# Tuning a minibinder against pyruvate ferredoxin oxidoreductase

The surface that the binder covered on bacterial pyruvate ferredoxin oxidoreductase centred on an exposed β-strand, flanked by helices and loops that mixed nonpolar patches with charged side chains. All structures and binding outcomes described here were computed predictions, not measurements.

Target sequence: MLEIRFHGRGGQGTVIASKVLAVAVAKEGRYVQTFPEYGVERRGAPVVAFTRIDTEPIYIRSKIYAPDHLLVLDPTLIAAIDVTEGLKSGGWIIINTEKKAADFPQFKDFKVAIVDATSIALKHRIGSKAAPIVNSAILGAFAKITGFVGIEAVREAVHELSPVKKDENVKAAQEAYDVAKAPEEK

Starting binder, 68 residues: NKLIKKLENGFVLVGRSKDLEEAMAQAQEFVKKLREKYNIDKYFVIIFVDFDDDTGEYLGEVYLIKKQ

The predicted pose of the binder on its target:
């Protein structure tokens, strides 16, 4: 069982990201559930979504309280809430930021990886200049950093589920995959 | 089959509840009945629970992806 929590804001494709990951994983032959946190607000408000993955059929009905990994689509949330609430020891925190992993010493007990998904989204004109949509890029980075899903499955799912600019979203996912680096474990 | 074709083309609403666990259970029950009636062994089954801000309800959805 693998459980992933997504942190973003309304309008950033946070719920779509959880659906795209679920479809990508299913295309590789695993069982999935995906759902938002109750009471999700509109554009600009914090948004939480989840993907639950297993090699066996999933009969669990409960929410996710102890995720294995995090994707942080909007780094301003790090100062606003405890994004690590319930995160299992040794989990990945994948952050959309131009900062370095070393800039997050509060996450020393976790594996921190970064990707500047905002710049990639802007380059491909995904969303607006003021509100770039980073979900495809951060999923490409997730595939590279964790290896839990292949980039081809991510590309297919991104193409299928992106509401607009399907080819550009696929390119954004691939670019993030190509440039993403996990920090070396000490 | 029209139902299977619909499920192949995207997420289909099959349950709703103000309780997330109940909406999930409705989708799981739908899949169970689907397996009893049809051979879906060639599909991966995805359950998605969405949230409708306007009604305050969770929406249980199912999608079938062909194994390739």
């Amino acid at each position: 069982m693998l459980e992933i929590r997504f942190h973003g804001r309304g309008g950033q494709g946070t719920v779509i990201a959880s659906k795209v990951l679920a479809v990508a994983v299913a295309k590789e032959g695993r069982y999935v559930q995906t759902f938002p946190e109750y009471g999700v607000e509109r554009r600009g408000a914090p948004v939480v979504a989840f993907t639950r993955i297993d090699t066996e059929p999933i009969y669990i009905r409960s929410k996710i309280y102890a995720p294995d990994h995090l994707l942080v689509l909007d780094p301003t949330l790090i100062a606003a809430i405890d994004v690590t609430e319930g995160l299992k020891s040794g989990g990945w925190i994948i952050i959309n930021t131009e900062k370095k992993a070393a800039d997050f010493p509060q996450f020393k007990d976790f594996k921190v990886a970064i990707v500047d998904a905002t710049s990639i989204a802007l380059k491909h004109r995904i969303g607006s200049k003021a509100a770039p949509i980073v979900n495809s890029a951060i999923l490409g980075a997730f595939a590279k950093i964790t290896g839990f899903v292949g980039i081809e499955a991510v590309r297919e799912a991104v193409h299928e589920l992106s509401p607009v600019k399907k080819d550009e979203n696929v390119k954004a996912a691939q670019e993030a995959y190509d440039v993403a680096k996990a920090p070396e474990e000490k | 089959n029209k139902l299977i074709k619909k499920l192949e083309n995207g997420f289909v609403l099959v349950g709703r509840s103000k309780d997330l666990e109940e909406a999930m259970a409705q989708a799981q029950e739908f899949v169970k009945k689907l397996r009893e009636k049809y051979n879906i062994d060639k599909y991966f089954v995805i359950i998605f629970v969405d949230f409708d801000d306007d009604t305050g309800e969770y929406l249980g959805e199912v999608y079938l992806i062909k194994k390739q």

The binder's second strand paired with the target's strand, with Ile47 and Val49 making backbone hydrogen bonds to target Thr34. Its second helix lay against the target loop around Arg61, and its third strand reached target Val23, Lys27 and Glu160. Each candidate was built from, and compared with, the best design so far, called the working design.

## 1. V49W

V49W left predicted affinity about as it was. On the binder's second strand, Val49 had hydrogen-bonded to target Thr34 and rested against Phe35. Tryptophan did both and also reached target Gln33, but binder Met24 lost Gln33 and binder Ile46 lost target Ala22. The gain and losses may have cancelled, and valine stayed.

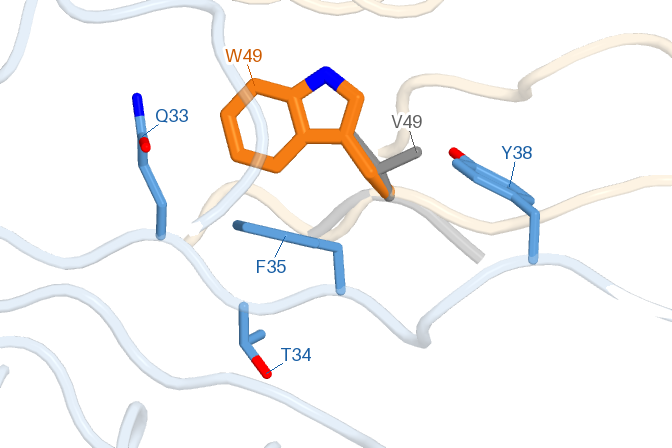
V49W beside target Gln33, Thr34, Phe35 and Tyr38, with the old side chain gray, the new one orange and target residues blue. Here and below, any dashes link polar atoms that lie close in one sampled model; the text goes by what most predictions agree on, which may be fewer bonds.

## 2. V49N/G56M

In a word, the prediction for V49N/G56M was worse. Binder Gly56, on the third strand, had made no stable target contact. The candidate could not be placed reliably, so its contacts were unknown. Polar asparagine may have suited the strand and target Phe35 less than valine or tryptophan did, but either mutation could have been responsible. Both were discarded.

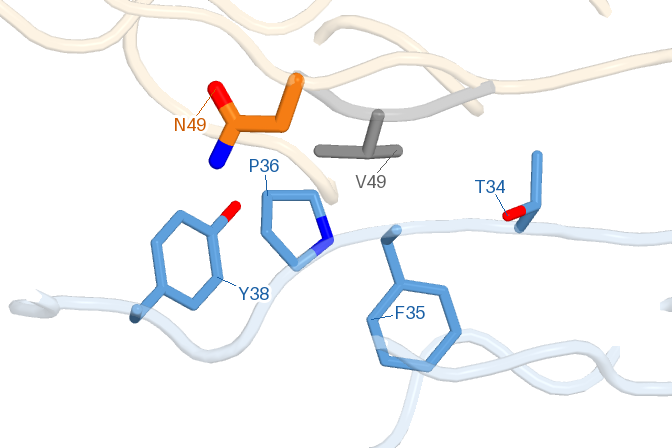
V49N with target Thr34, Phe35, Pro36 and Tyr38.

## 3. V45I/F48M

V45I/F48M was expected to strengthen binding greatly. On the second strand, Val45 had only grazed target Val32, whereas isoleucine made a backbone hydrogen bond to it and leaned on target Tyr31. Binder Ile47 also gained a backbone bond to Val32. Met48 kept phenylalanine's contacts with target Lys19 and Thr34 but gave up Val15 and Phe35.

Longer strand pairing plausibly outweighed the losses, which included binder Gln28's hydrogen bond to target Arg61. Neither mutation could be credited alone, and both entered the working design.

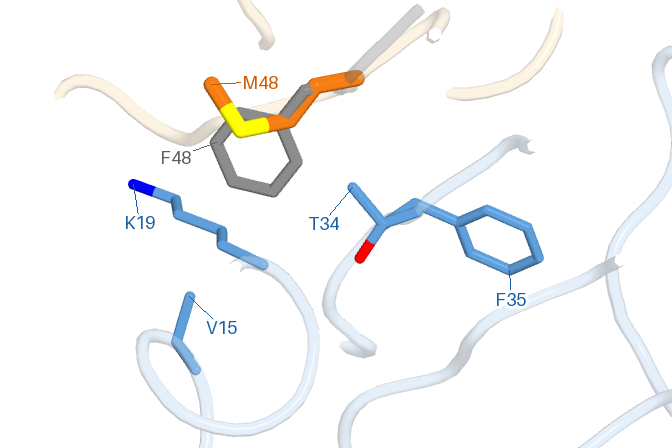
F48M with target Val15, Lys19, Thr34 and Phe35.

## 4. D50E/D53E

D50E/D53E improved predicted affinity. Both mutations lengthened an acidic side chain by one carbon. On the second strand, Glu50 preserved aspartate's salt bridge to target Lys19, while loop position 53 went from no lasting contact to brushing target Glu41. These small differences did not explain the gain, but the pair was carried forward.

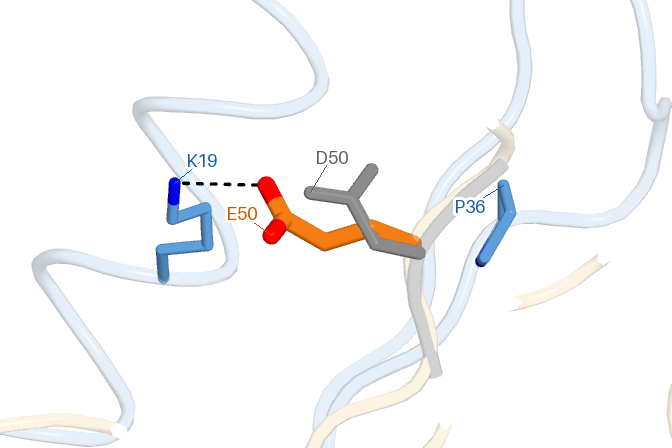
D50E with target Lys19 and Pro36.

## 5. R35K/I65M

Summed up briefly, R35K/I65M was predicted to be far worse. Lys35, on the second helix, skimmed target Tyr59 as arginine had, and also Pro57. Met65, on the third strand, retained isoleucine's contacts with target Ala26 and Lys27. However, binder Ile46 lost target Ala22, and binder Tyr63 lost its hydrogen bond to target Glu160. Removing a β-branched, strand-favoring residue may have unsettled the sheet, though I65M was never tested alone. Neither mutation was kept.

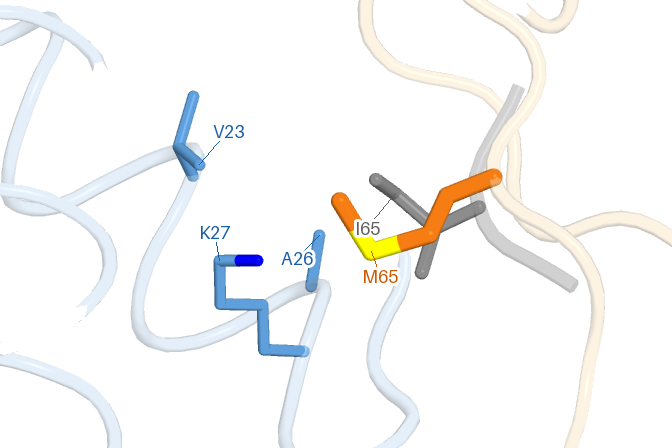
I65M with target Val23, Ala26 and Lys27.

## 6. Y63R

The expectation for Y63R was stronger binding. On the third strand, tyrosine had touched target Val23 and hydrogen-bonded to Glu160. Arginine gave up that packing and formed a salt bridge with Glu160, while binder Glu21 gained contact with target Lys63. The charge pairing apparently outweighed having target Lys27, also positive, close by. Arg63 joined the working design.

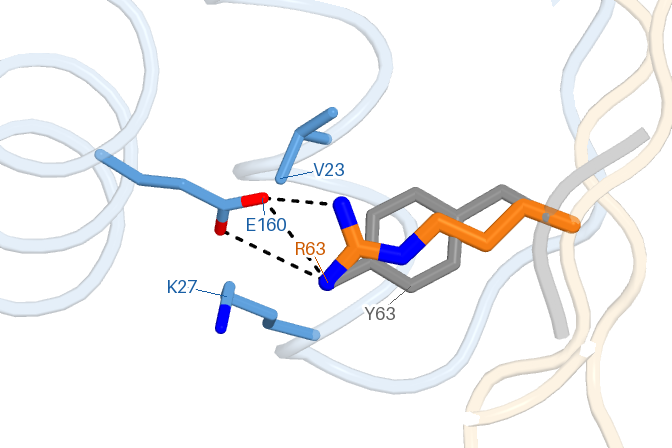
Y63R with target Val23, Lys27 and Glu160.

## 7. A25L/K32R

A25L/K32R left modelled affinity essentially unchanged. On the second helix, Leu25 lay against target Arg61 just as alanine had, and position 32 found no steady partner as either lysine or arginine. Binder Glu21 stopped packing against target Lys63, and binder Gln28 lost a hydrogen bond to target Ile58, at no evident net cost. The working design stood.

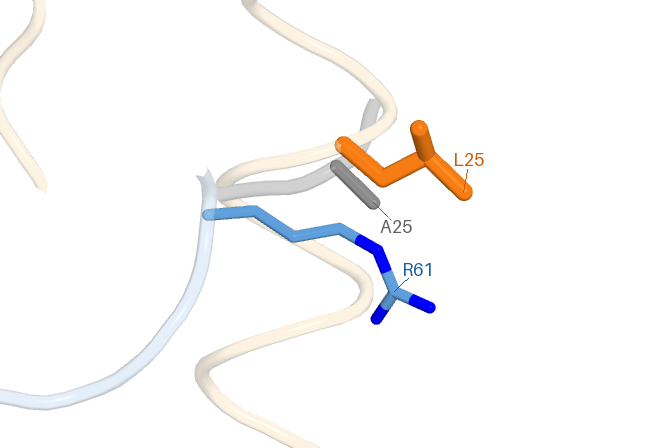
A25L with target Arg61.

## 8. K5R/A25L

The one-word forecast for K5R/A25L was neutral. Position 5, on the first helix, had no stable target contact before or after, and Leu25 again met only target Arg61. The extra bulk seemed to offer nothing beyond what alanine supplied, and the pair was set aside.

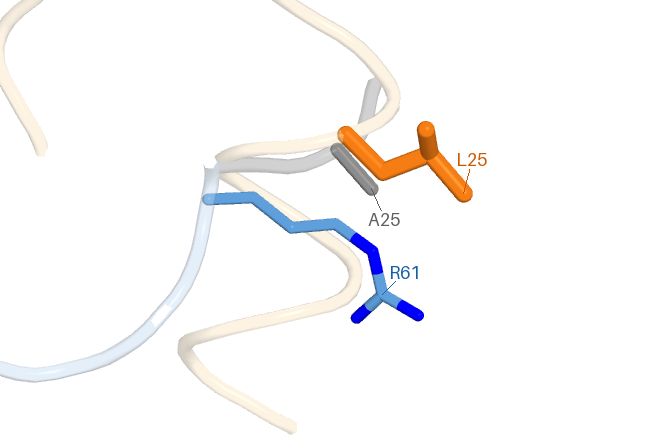
A25L beside target Arg61.

## 9. A25M/Y58F

A25M/Y58F was expected to leave binding much the same. Methionine took over alanine's contact with target Arg61. On the third strand, losing the tyrosine hydroxyl removed a hydrogen bond to the backbone of target Gly39, but the Phe58 ring sat against both Gly39 and Tyr38. Packing may have compensated for the bond. Neither mutation was adopted.

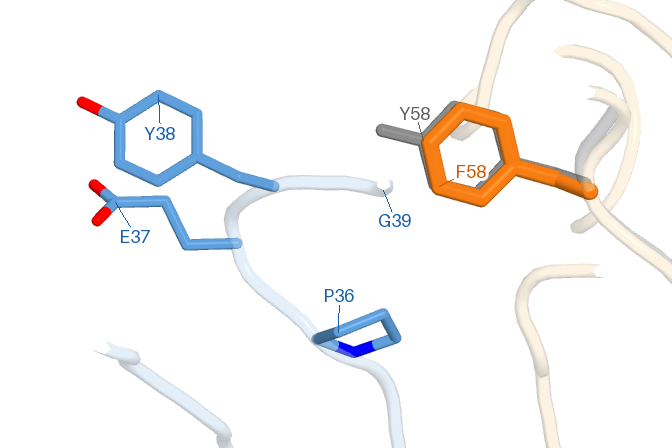
Y58F with target Pro36, Glu37, Tyr38 and Gly39.

## 10. F44M/E50D

F44M/E50D made little difference to computed affinity. On the second strand, Met44 covered target Gly29, Arg30 and Tyr31 as phenylalanine had, and added Ala26. Asp50 maintained the salt bridge to target Lys19. Elsewhere, binder Ile46 gained target Val32, while binder Lys67 lost its hydrogen bond to target Tyr31. The trade appeared even, and the working design was retained.

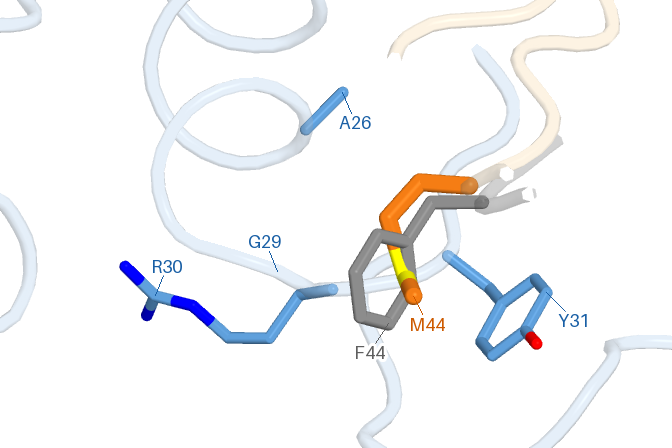
F44M with target Ala26, Gly29, Arg30 and Tyr31.

## 11. E50D/E53D

For E50D/E53D, the prediction came down to one word: neutral. Asp50 still paired with target Lys19, and position 53 exchanged glancing contacts with target Val40 and Glu41 for one with Gly39. This undid candidate 4 without erasing its benefit, now with Arg63 present, suggesting that any advantage of the longer acids depended on context. The glutamates stayed.

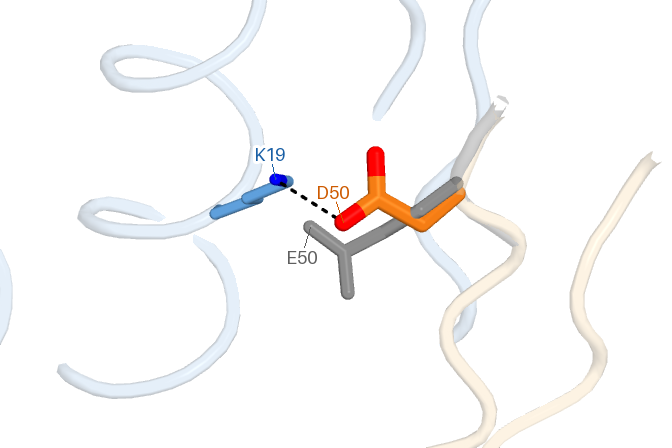
E50D with target Lys19.

## 12. E53T/R63S

E53T/R63S weakened predicted affinity. Thr53 lost the faint contacts with target Val40 and Glu41, and Ser63 no longer engaged the target. New contacts from binder Leu20 to target Lys63 and binder Ile46 to target Val32 did not make up the difference. Losing the salt bridge to target Glu160 was the likelier cause, although the mutations were not separated. Both were dropped.

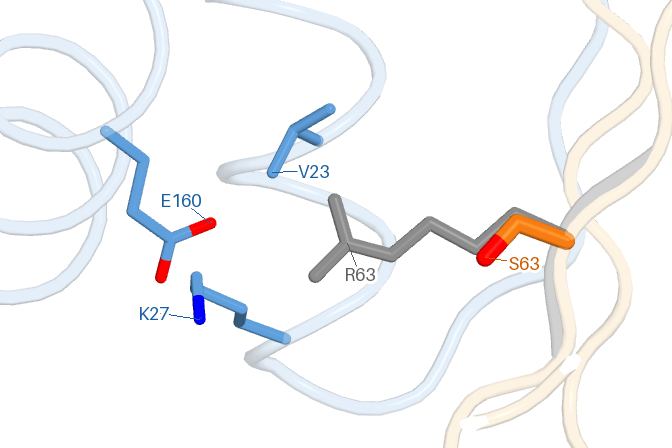
R63S with target Val23, Lys27 and Glu160.

## 13. Y43F/E53D

The expectation for Y43F/E53D was unchanged binding. On the second strand, position 43 only grazed target Tyr31, with or without its hydroxyl. Asp53 skimmed target Gly39 in addition to glutamate's Val40 and Glu41. Such conservative changes at the rim probably had little to act on, and neither was carried forward.

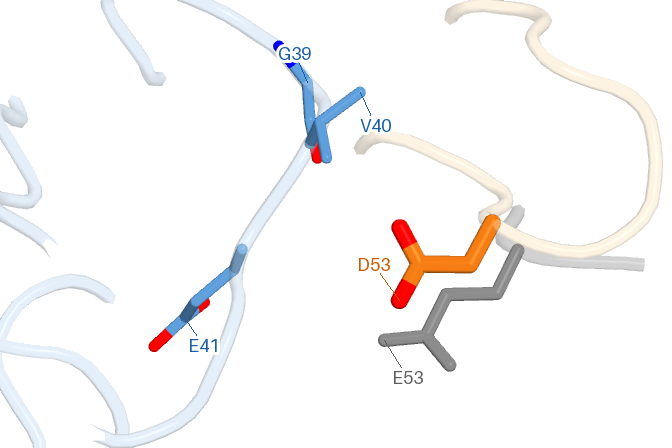
E53D with target Gly39, Val40 and Glu41.

## 14. F44Y

In a word, F44Y was modelled as neutral. Tyrosine lay over target Gly29, Arg30 and Tyr31 as phenylalanine had, and its hydroxyl gained no hydrogen bond to the target. Binder Tyr58 lost its packing against target Gly39. Phe44 remained in the working design.

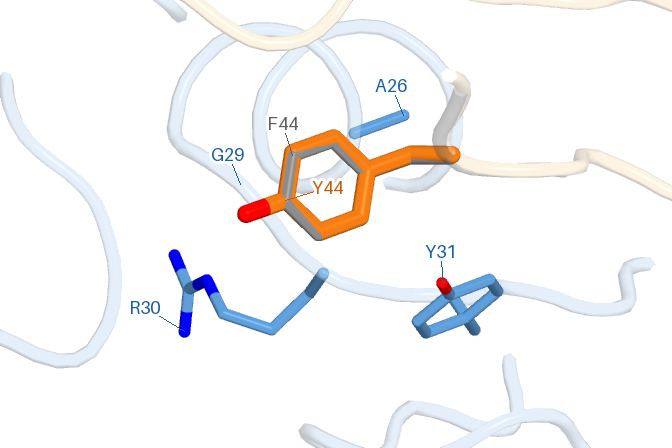
F44Y with target Ala26, Gly29, Arg30 and Tyr31.

## 15. E21L/Q28Y

E21L/Q28Y left predicted affinity roughly where it stood. On the second helix, Leu21 kept target Ser62 but lost glutamate's packing and hydrogen bond with Lys63. Gln28 had bonded to the backbones of target Ile58 and Ile60 and rested on Tyr59 and Arg61. Tyrosine bonded to target Ile58 and Gln33 and rested on Ile58 and Arg61, while binder Met24 lost Gln33. With contacts apparently just redistributed, the pair was not kept.

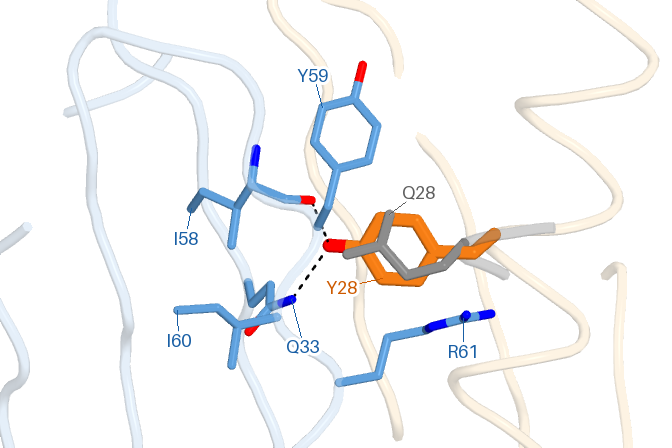
Q28Y with target Gln33, Ile58, Tyr59, Ile60 and Arg61.

## 16. E21Y/A25G

E21Y/A25G was expected to bind about as well as the working design. Tyr21 preserved glutamate's contacts with target Ser62 and Lys63 and added Phe35 and Arg61, whereas Gly25 scarcely reached Arg61. Binder Gln28 shifted a hydrogen bond from target Ile58 to Tyr59, and binder Met24 and Tyr58 lost packing against target Gln33 and Gly39, respectively. These losses may have offset the ring's wider reach, and the working design did not change.

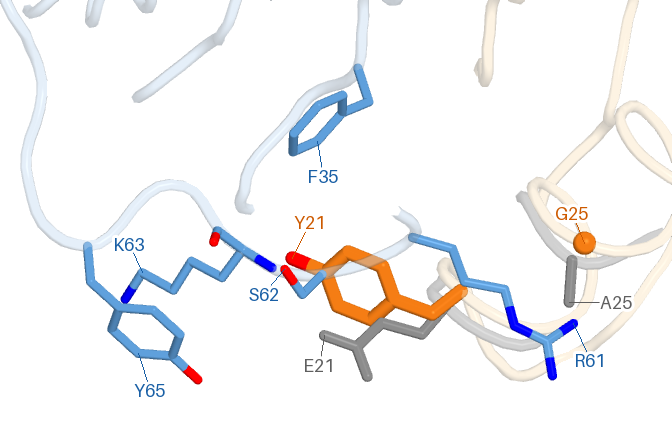
E21Y/A25G with target Phe35, Arg61, Ser62, Lys63 and Tyr65.

## The final design and what the target favored

The best design was candidate 6, which carried V45I/F48M/D50E/D53E/Y63R. It was predicted to bind far better than the starting binder, and its interface was modelled with confidence.

Final sequence: NKLIKKLENGFVLVGRSKDLEEAMAQAQEFVKKLREKYNIDKYFIIIMVEFDEDTGEYLGEVRLIKKQ

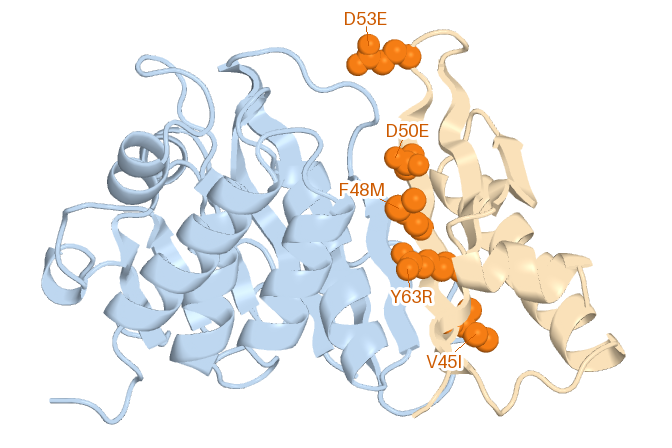
The whole final complex, with the target pale blue, the binder pale orange and side chains that differ from the start as orange spheres.

The predictions favored a nonpolar binder strand, with Ile45, Ile47 and Val49 pairing through their backbones with target Val32 and Thr34. The largest gain came when Ile45 and Met48 arrived together. Beside that strand they favored complementary charges: an acid of either length at binder position 50 for target Lys19, and arginine at 63 for target Glu160.

Binder helix positions 21, 24, 25 and 28 covered the target loop around Arg61, which formed a salt bridge with binder Glu29, but larger side chains at 21, 25 and 28 brought no predicted gain. Position 44 accepted an aromatic ring or methionine, and position 58 either tyrosine or phenylalanine.

The predictions disfavored candidates with asparagine at 49, serine at 63 or methionine at 65. Each came with a second mutation, so the advice they supported was cautious: keep position 49 hydrophobic, keep 63 able to reach target Glu160, and leave isoleucine at 65.